Designing a minibinder against a bacterial TrmB domain protein

The target, a transcription regulator TrmB N-terminal domain-containing protein: MENVKRILAAINIPVPAQAIYVSLLEKGRATARTLALRTGITRTSIYDQVKILRDKGLVTELSVEGKTFFEASDVRQLSALLDEQLEKLTVQKKFLSQNLSSLAQKTRSAQPKVRFFEGQEGVRQLLKDLLWYDDIALHIYWPYEQMLNFLGKEFLLWFSARRAAHGISIQTIWGARPKKVTKNIFIDDGPDVERRILESQQPSPMGYVIYENKVAFISSQKESFGFIVESTEFVALQQMQFDILWKAARKK

The starting binder, a 94-residue minibinder: SLAEELLEENKELIKEYKKDFKKAAKEIKKLLSSEEFKKAKNRKERYKVARKFARKNEEFGYQILYHMLLYLIKKGFSKEEIKNFFKKIKKLIK

Modelled complex:
């Protein structure tokens, strides 16, 4: 019955009404007095809660020998109510998709801002911010092996594929030559990826991604956090520094 | 050939995730035989068609195989070379 309660919650049925519906399913049809005894809910509240259920078509009212009984409707009604929610959400999602550019423009006049992300999952969500864009270029500096270990192989494989599906190209600087070599289609040898290596005595455990009016920063070693700076002036500064590093970095 | 070299480089990846690839391989075979893909006269048009399908399904196995498809198209592989590549993938995931 916990699964039934989860379904009822998903279609916005209040907890008292959930208890009444489950009582009707488990113990059969009942008068309001009997429901109050079964559930511990006051009789006044029973009538209010039954009205909610009846309005959704989950309970029917019937008269037997002058007494009013409430009965659970066919449980397939739950499926119909879920289908209505799915259809409504689908329509709203399509409307949002058609208007996304216009709505995004209304929010773009805002002040510079910073968004903070904690932990592995937070940084994975940070990287998904790039997937809001199509046909853009990324400029990346990061420690590849540390990023792989921190974010996970499956996530990076998936992300690389999503990037390609969005037409996102990459210029990437690896702060150190990787110790392991794993050749596959997803590591730096694609036609939309250009890689260089900038060896240093103390490579950074943090990396960054420059894209559009944003710079994302990721700490991949011990601190496990990231943040996105939205600022055209900050991007200009970071891009200038990236360009210097890019010229110094080697293709081998 | 280049297609065989690419397959060998990705052989362990394909075997590791073979369960994730079974439905995706069937879908790619349908895409490669579709009228929309056949009508695409050049690399740019084929890429556009394949990219459209890659965006529809975010599941891991689909994304990996669509990434391989997009890579092959961008590298200039022929329709037949691409079909043969995915035929060999299908054998590896049996």
């Amino acid at each position: 019955m916990e699964n039934v309660k989860r379904i009822l919650a998903a279609i916005n049925i209040p907890v008292p009404a959930q208890a009444i519906y489950v009582s009707l399913l488990e113990k059969g049809r009942a008068t309001a007095r009997t429901l109050a005894l079964r559930t511990g809910i006051t009789r006044t509240s029973i009538y209010d809660q039954v009205k909610i259920l009846r309005d959704k078509g989950l309970v029917t009212e019937l008269s037997v020998e002058g007494k009013t009984f409430f009965e659970a409707s066919d449980v397939r009604q739950l499926s119909a109510l879920l289908d209505e929610q799915l259809e409504k959400l689908t329509v709203q999602k399509k409307f949002l998709s058609q208007n996304l550019s216009s709505l995004a423009q209304k929010t773009r006049s805002a002040q510079p801002k910073v968004r903070f992300f904690e932990g592995q999952e937070g940084v994975r969500q940070l990287l998904k911010d790039l997937l809001w864009y199509d046909d853009i270029a990324l400029h990346i500096y990061w420690p590849y092996e540390q990023m792989l270990n921190f974010l996970g192989k499956e996530f990076l494989l998936w992300f690389s594929a999503r990037r390609a599906a969005h037409g996102i190209s990459i210029q990437t600087i690896w702060g150190a030559r990787p110790k392991k070599v794993t050749k596959n289609i997803f590591i730096d040898d694609g036609p939309d990826v250009e890689r260089r290596i900038l060896e240093s005595q103390q490579p950074s455990p943090m990396g960054y991604v420059i894209y559009e009016n944003k710079v994302a920063f990721i700490s991949s070693q011990k601190e496990s956090f990231g943040f996105i700076v939205e600022s055209t002036e900050f991007v200009a500064l970071q891009q200038m520094q990236f360009d210097i590093l890019w010229k110094a970095a080697r293709k081998k | 050939s280049l297609a065989e070299e690419l397959l060998e480089e990705n052989k362990e990846l394909i075997k590791e995730y073979k369960k994730d690839f079974k439905k995706a391989a069937k879908e790619i075979k349908k895409l490669l035989s579709s009228e929309e893909f056949k009508k695409a006269k050049n690399r740019k048009e084929r890429y556009k068609v394949a990219r459209k399908f890659a965006r529809k399904n975010e599941e891991f196995g689909y994304q990996i195989l669509y990434h391989m498809l997009l890579y092959l198209i961008k590298k200039g592989f022929s329709k037949e070379e691409i079909k043969n590549f995915f035929k060999k993938i299908k054998k590896l995931i049996k």

The site centers on a target helix running through K153 to H166, flanked by loops carrying D134, D135 and K183 to D192. The binder meets it mainly with helices 1, 3 and 4. Every structure here is a model, and every effect on binding is computed rather than measured. Each trial makes replacements in the template, the best design so far, and is compared with it.

Trial 1. R55L+Q63I+H67R. Binder R55 forms a salt bridge with target D134, Q63 hydrogen-bonds to target R162, and H67 rests on target S160, A161, A164 and F186. Would a colleague be right to expect poorer binding? Result: yes, predicted binding is far poorer. L55 and I63 still pack but cannot make the polar bonds. R67 pairs with target D192 but sits near the like charge of R163. Any of these changes could contribute.

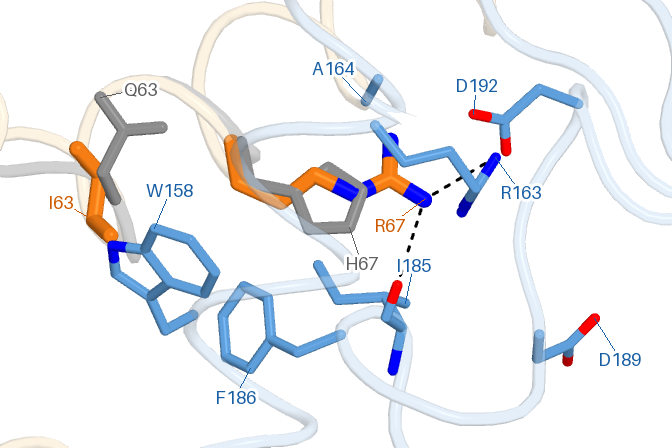
H67R and Q63I near target W158, R163, F186 and D192, with old side chains gray, new ones orange and target residues blue. In every panel, a dashed line is a polar contact in that particular model; the text goes by what most predictions agree on, which may be fewer bonds.

Trial 2. E9D+L70V+Y71F. Binder E9 pairs with target K183, L70 lies on target A164, and Y71 covers target I185, G190 and P191. Is this variant worse than the template? Result: yes, it is predicted to be worse. D9 touches K183 without a salt bridge, V70 has no steady contact, and F71 keeps only G190. Thinner packing along helix 4 is a plausible cause, though the replacements are not separated here.

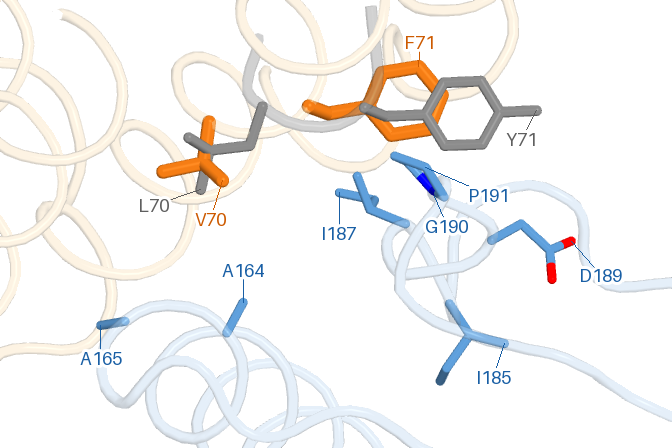
Y71F and L70V near target A164, I185, G190 and P191.

Trial 3. Y17L. Binder Y17, in helix 1, lies against target E154 and L157. What is the predicted consequence? Result: decline, and a large one. L17 only grazes L157 and no longer meets E154. Leucine probably lacks the reach and broad face that let tyrosine cover this end of the target helix.

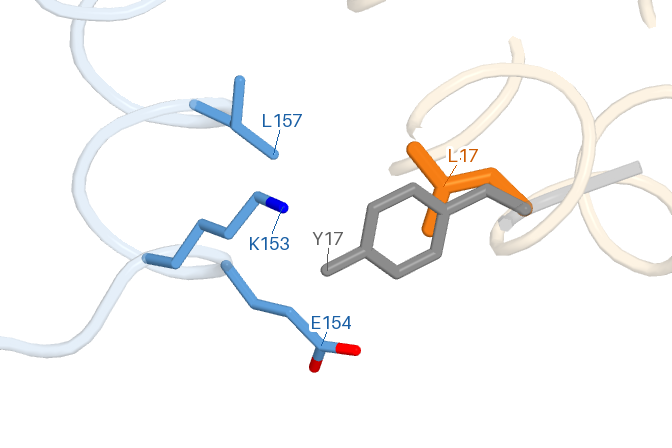
Y17L beside target K153, E154 and L157.

Trial 4. E9D. This time the only change is to the helix 1 glutamate that pairs with target K183. Does it hurt binding? Result: no, predicted binding is essentially unchanged, and the template stays. D9 keeps the salt bridge, so a shorter acid seems adequate. This points toward L70V, Y71F or both as the trouble in trial 2.

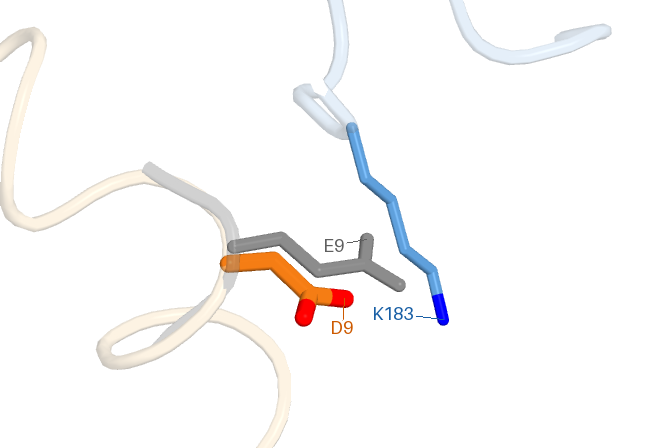
E9D beside target K183.

Trial 5. F60V. Binder F60, in helix 4, nestles against target E154, L157 and W158. What is the expected effect, in short? Result: binding is expected to diminish greatly. V60 still touches E154 and W158 but loses L157, and binder Y17 comes away from E154. A small, branched side chain likely leaves unfilled a greasy patch that the ring covers well.

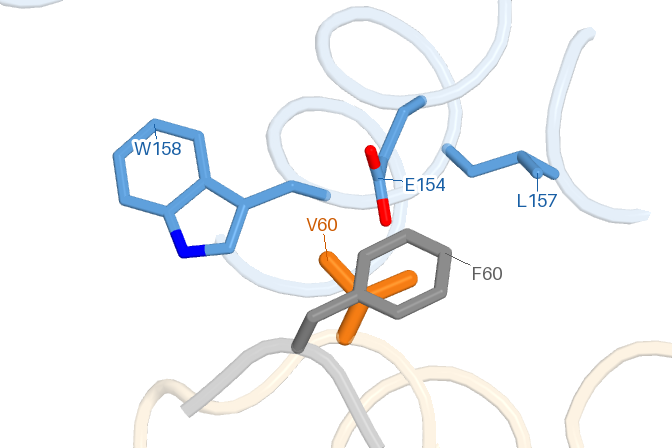
F60V among target E154, L157 and W158.

Trial 6. R51N. Binder R51, in helix 3, forms salt bridges with target D134 and D135 and hydrogen-bonds to the backbone of A165 and H166. Suppose a colleague expects weaker binding: do you agree? Result: the prediction agrees, by a wide margin. N51 holds on to A165 alone. Short and neutral, it apparently cannot link the acidic loop to the end of the target helix as arginine does.

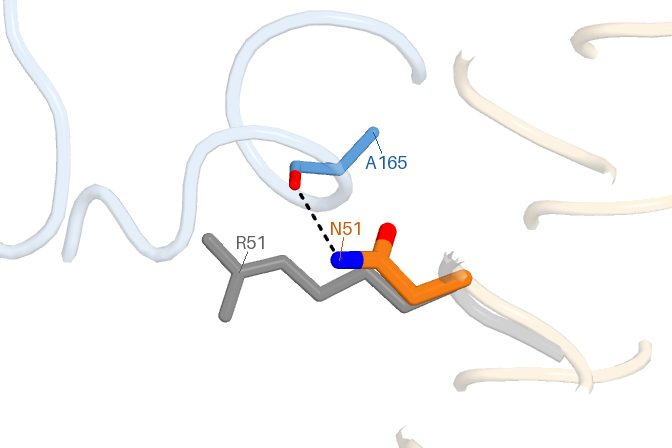
R51N near target A165, with the old binder laid onto the new pose.

Trial 7. R55K+I64L+H67S. Binder R55 pairs with target D134, I64 sits on target L157 and F186, and H67 spans target S160, A161, A164 and F186. Does the variant fare worse than the template? Result: yes, far worse in the model. K55 and L64 keep their partners, whereas S67 gives up S160 and A164. That makes the small serine the likeliest culprit, but subtler costs from the other replacements remain possible.

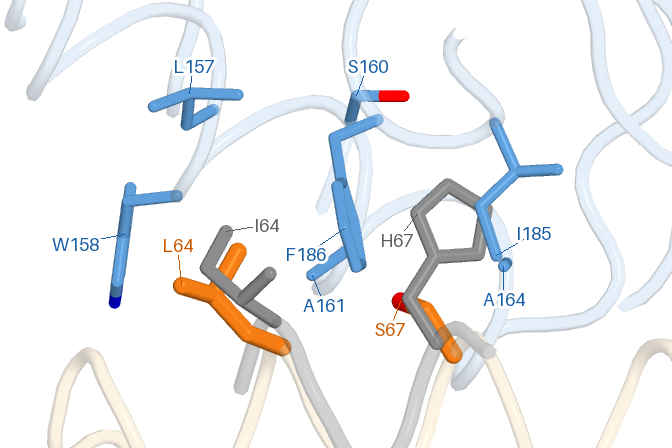
H67S and I64L near target L157, S160, A161, A164 and F186.

Trial 8. L31F. Binder L31, in helix 1, has no steady contact with the target. Which verdict describes the predicted effect? Result: improvement, and this variant becomes the template. F31 does not contact the target either, although binder Q63 now also touches target A161, and L70 reaches A165. The larger ring may adjust how the binder's helices settle, but the contacts offer no direct explanation.

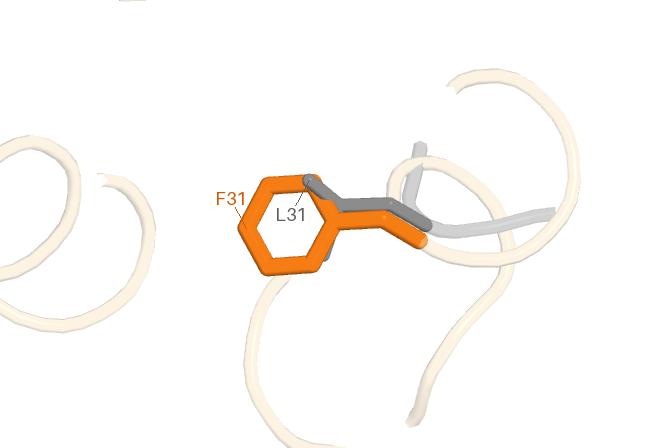
L31F, with no target residue close enough to be drawn.

Trial 9. R55Y+H67Y+S78T. In the template, binder R55 pairs with target D134, H67 touches target S160, A161 and I185, and loop residue S78 has no steady partner. Do these replacements harm binding? Result: yes, the predicted harm is large. Y67 spreads over more of the target and hydrogen-bonds to R163, while T78 stays clear. Y55 packs against target R162, A165 and H166 but has no salt bridge. The lost charge pair may matter, and broader contact evidently does not guarantee a better design.

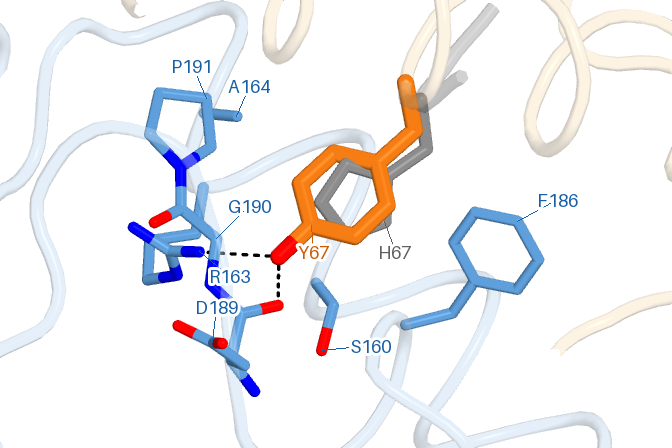
H67Y near target S160, R163, A164, F186 and P191.

Trial 10. N10Y. Binder N10, in helix 1, touches target N184 and I185 and hydrogen-bonds to the I185 backbone. Briefly, what should we expect? Result: binding is expected to weaken. Y10 touches only N184, and binder Y71 also loses I185. A compact amide probably suits this loop's exposed backbone better than a bulky ring does.

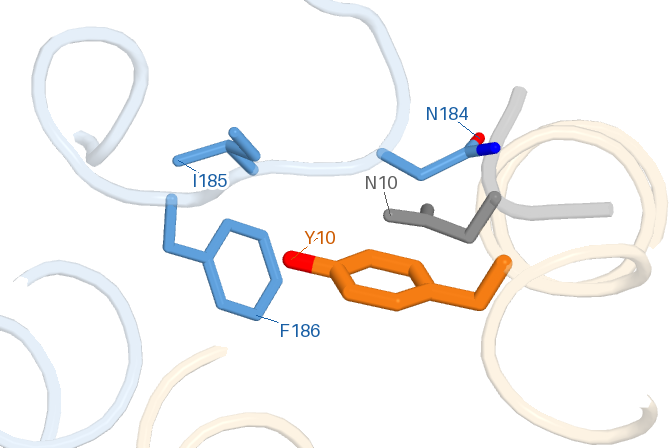
N10Y beside target N184, I185 and F186.

Trial 11. L13I+Y17R+R55Y. Binder L13 rests on target L157, Y17 on target E154 and L157, and R55 pairs with target D134. A colleague suspects that binding suffers, but does it? Result: yes, it is predicted to suffer greatly. The model finds no reliable placement for the binder, so new contacts cannot be read. Disturbing both ends of the site may be too much, but the blame cannot be divided.

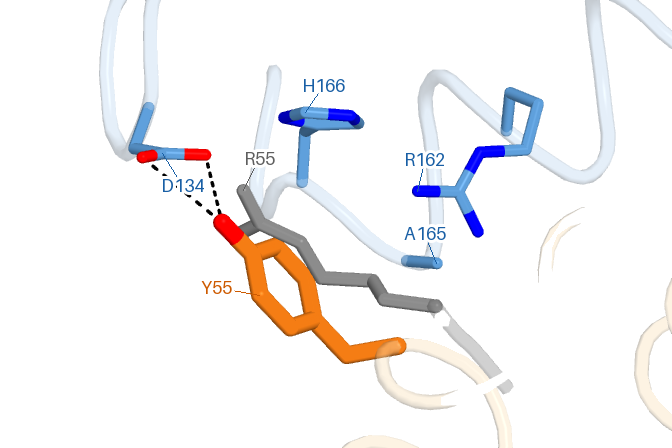
R55Y with target D134, R162, A165 and H166.

Trial 12. Y17M+E58L+L70S. Binder Y17 lies on target E154 and L157, and L70 on target A164 and A165. Between helices 3 and 4, binder E58 touches target R162 and hydrogen-bonds to the W158 backbone. Is the variant a poorer binder? Result: yes, it is predicted to be far poorer, and its position on the target is uncertain. Losing an aromatic ring, a hydrogen-bonding acid or a nonpolar contact could each play a part.

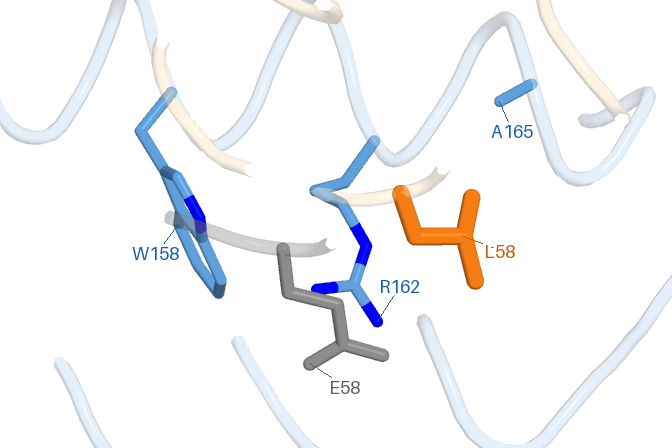
E58L with target W158, R162 and A165.

Trial 13. R55Y. Binder R55, which pairs with target D134 and leans on A165 and H166, now changes alone. What is the predicted consequence? Result: decline, a steep one, with no trustworthy bound arrangement. Tyrosine cannot supply a positive charge to D134, which is the likely reason. This replacement could by itself account for trials 9 and 11, though that does not clear its companions.

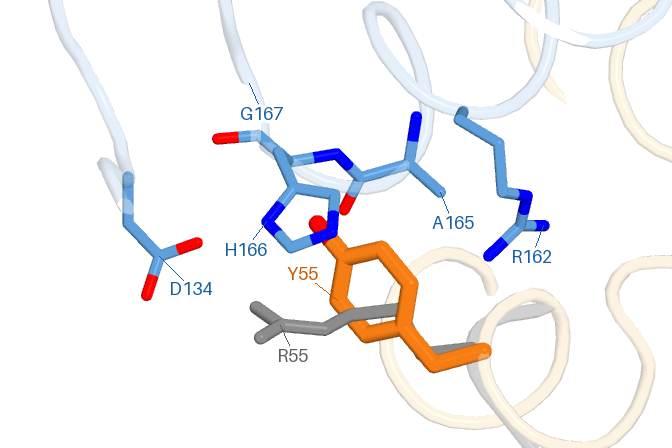
R55Y near target D134, R162, A165 and H166, with the variant laid onto the earlier design's pose.

Trial 14. E5K+E9K+E12D. Of these helix 1 glutamates, only binder E9 has a steady partner, forming a salt bridge with target K183. Does the combination hurt binding? Result: no, it is predicted to help, and it becomes the template, with L31F retained. K9 gives up K183 and just brushes target D188 and D189, while K5 and D12 make no steady contact. A more positive helix may suit that acidic loop, but no single replacement can be credited.

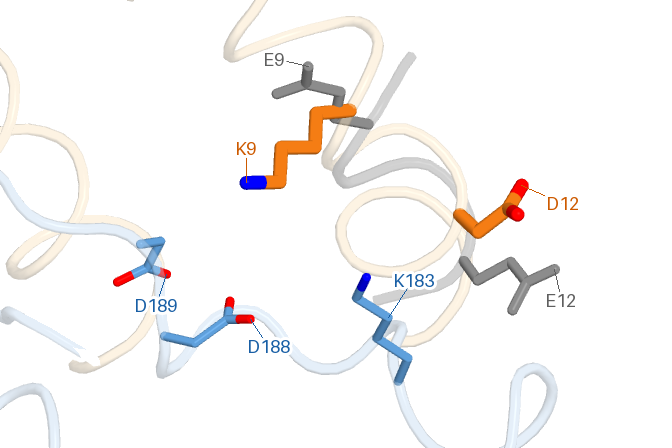
E9K and E12D near target K183, D188 and D189.

Trial 15. Y17L+N57D+Q63T. Binder Y17 now hydrogen-bonds to target E154, and loop residue N57 skims target R162. Binder Q63 lies on target W158 and A161 and hydrogen-bonds to R162. What is the short forecast? Result: binding is expected to fall sharply, and the model cannot place the binder with confidence. Y17L was costly alone in trial 3 and may be so again, leaving the effects of the other replacements unknown.

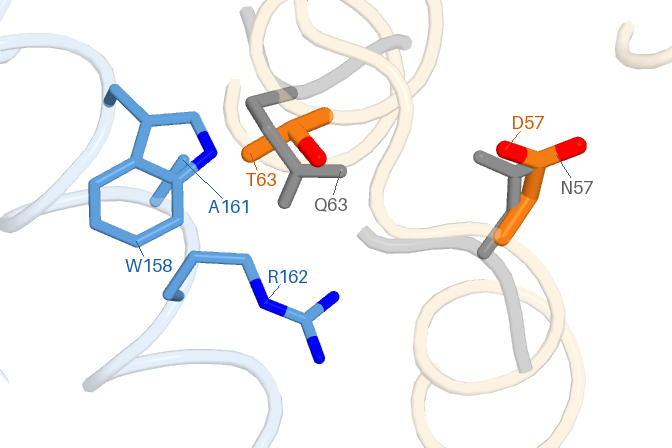
Q63T and N57D with target W158, A161 and R162.

Trial 16. N10W+Y17W+Y47V. In this template, binder N10 has no steady contact, Y17 bonds to target E154, and Y47, in helix 3, lightly touches target A164, G167 and D192. Is a colleague who expects poorer binding correct? Result: yes, according to the prediction. W10 finds target I187, W17 rests on E154 without the hydrogen bond, and V47 has no steady partner. Binder L13 also loses target L157. The bulky rings may unsettle helix 1, although Y47V could share the cost.

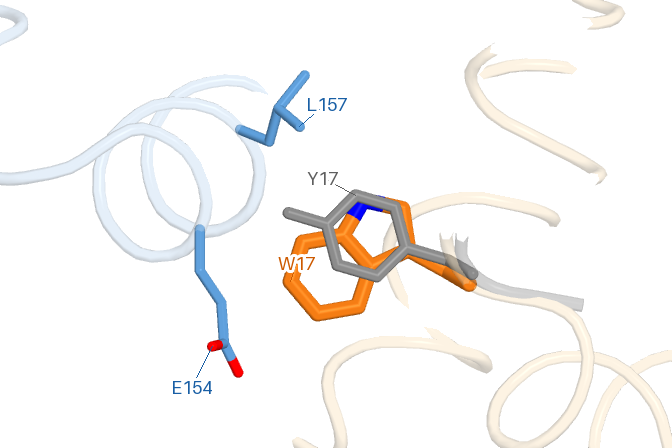
Y17W near target E154 and L157, with the old binder laid onto the new pose.

The best design overall comes from trial 14 and carries E5K+E9K+E12D+L31F. It is predicted to bind far better than the starting binder, with a confidently modeled interface.

Its sequence: SLAEKLLEKNKDLIKEYKKDFKKAAKEIKKFLSSEEFKKAKNRKERYKVARKFARKNEEFGYQILYHMLLYLIKKGFSKEEIKNFFKKIKKLIK

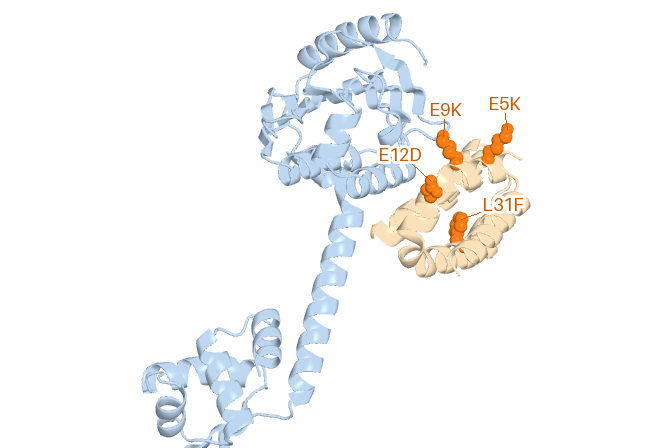
The whole final complex, with the target pale blue, the binder pale orange and side chains that differ from the start as orange spheres.

What does this target want from a binder? The predictions favor long, positive side chains at binder positions 51 and 55, where arginines meet target D134, D135 and the helix end at A165 and H166. They favor aromatic rings at binder positions 17 and 60, with tyrosine against target E154 and phenylalanine over L157 and W158. Single replacements support all of these choices.

With less direct evidence, the predictions favor keeping binder E58 and Q63 as polar partners for target R162, H67 between the target helix and F186, L70 on target A164 and A165, and Y71 on target G190 and P191. Binder position 9 does not appear to need its salt bridge to target K183.

They argue against shrinking the rings at binder positions 17 and 60, removing the charge at 51 or 55, and placing a bulky ring at 10. The predicted gains come from leaving the central contacts in place and changing helix 1, through phenylalanine at position 31 and a more positive surface near the target's acidic loop.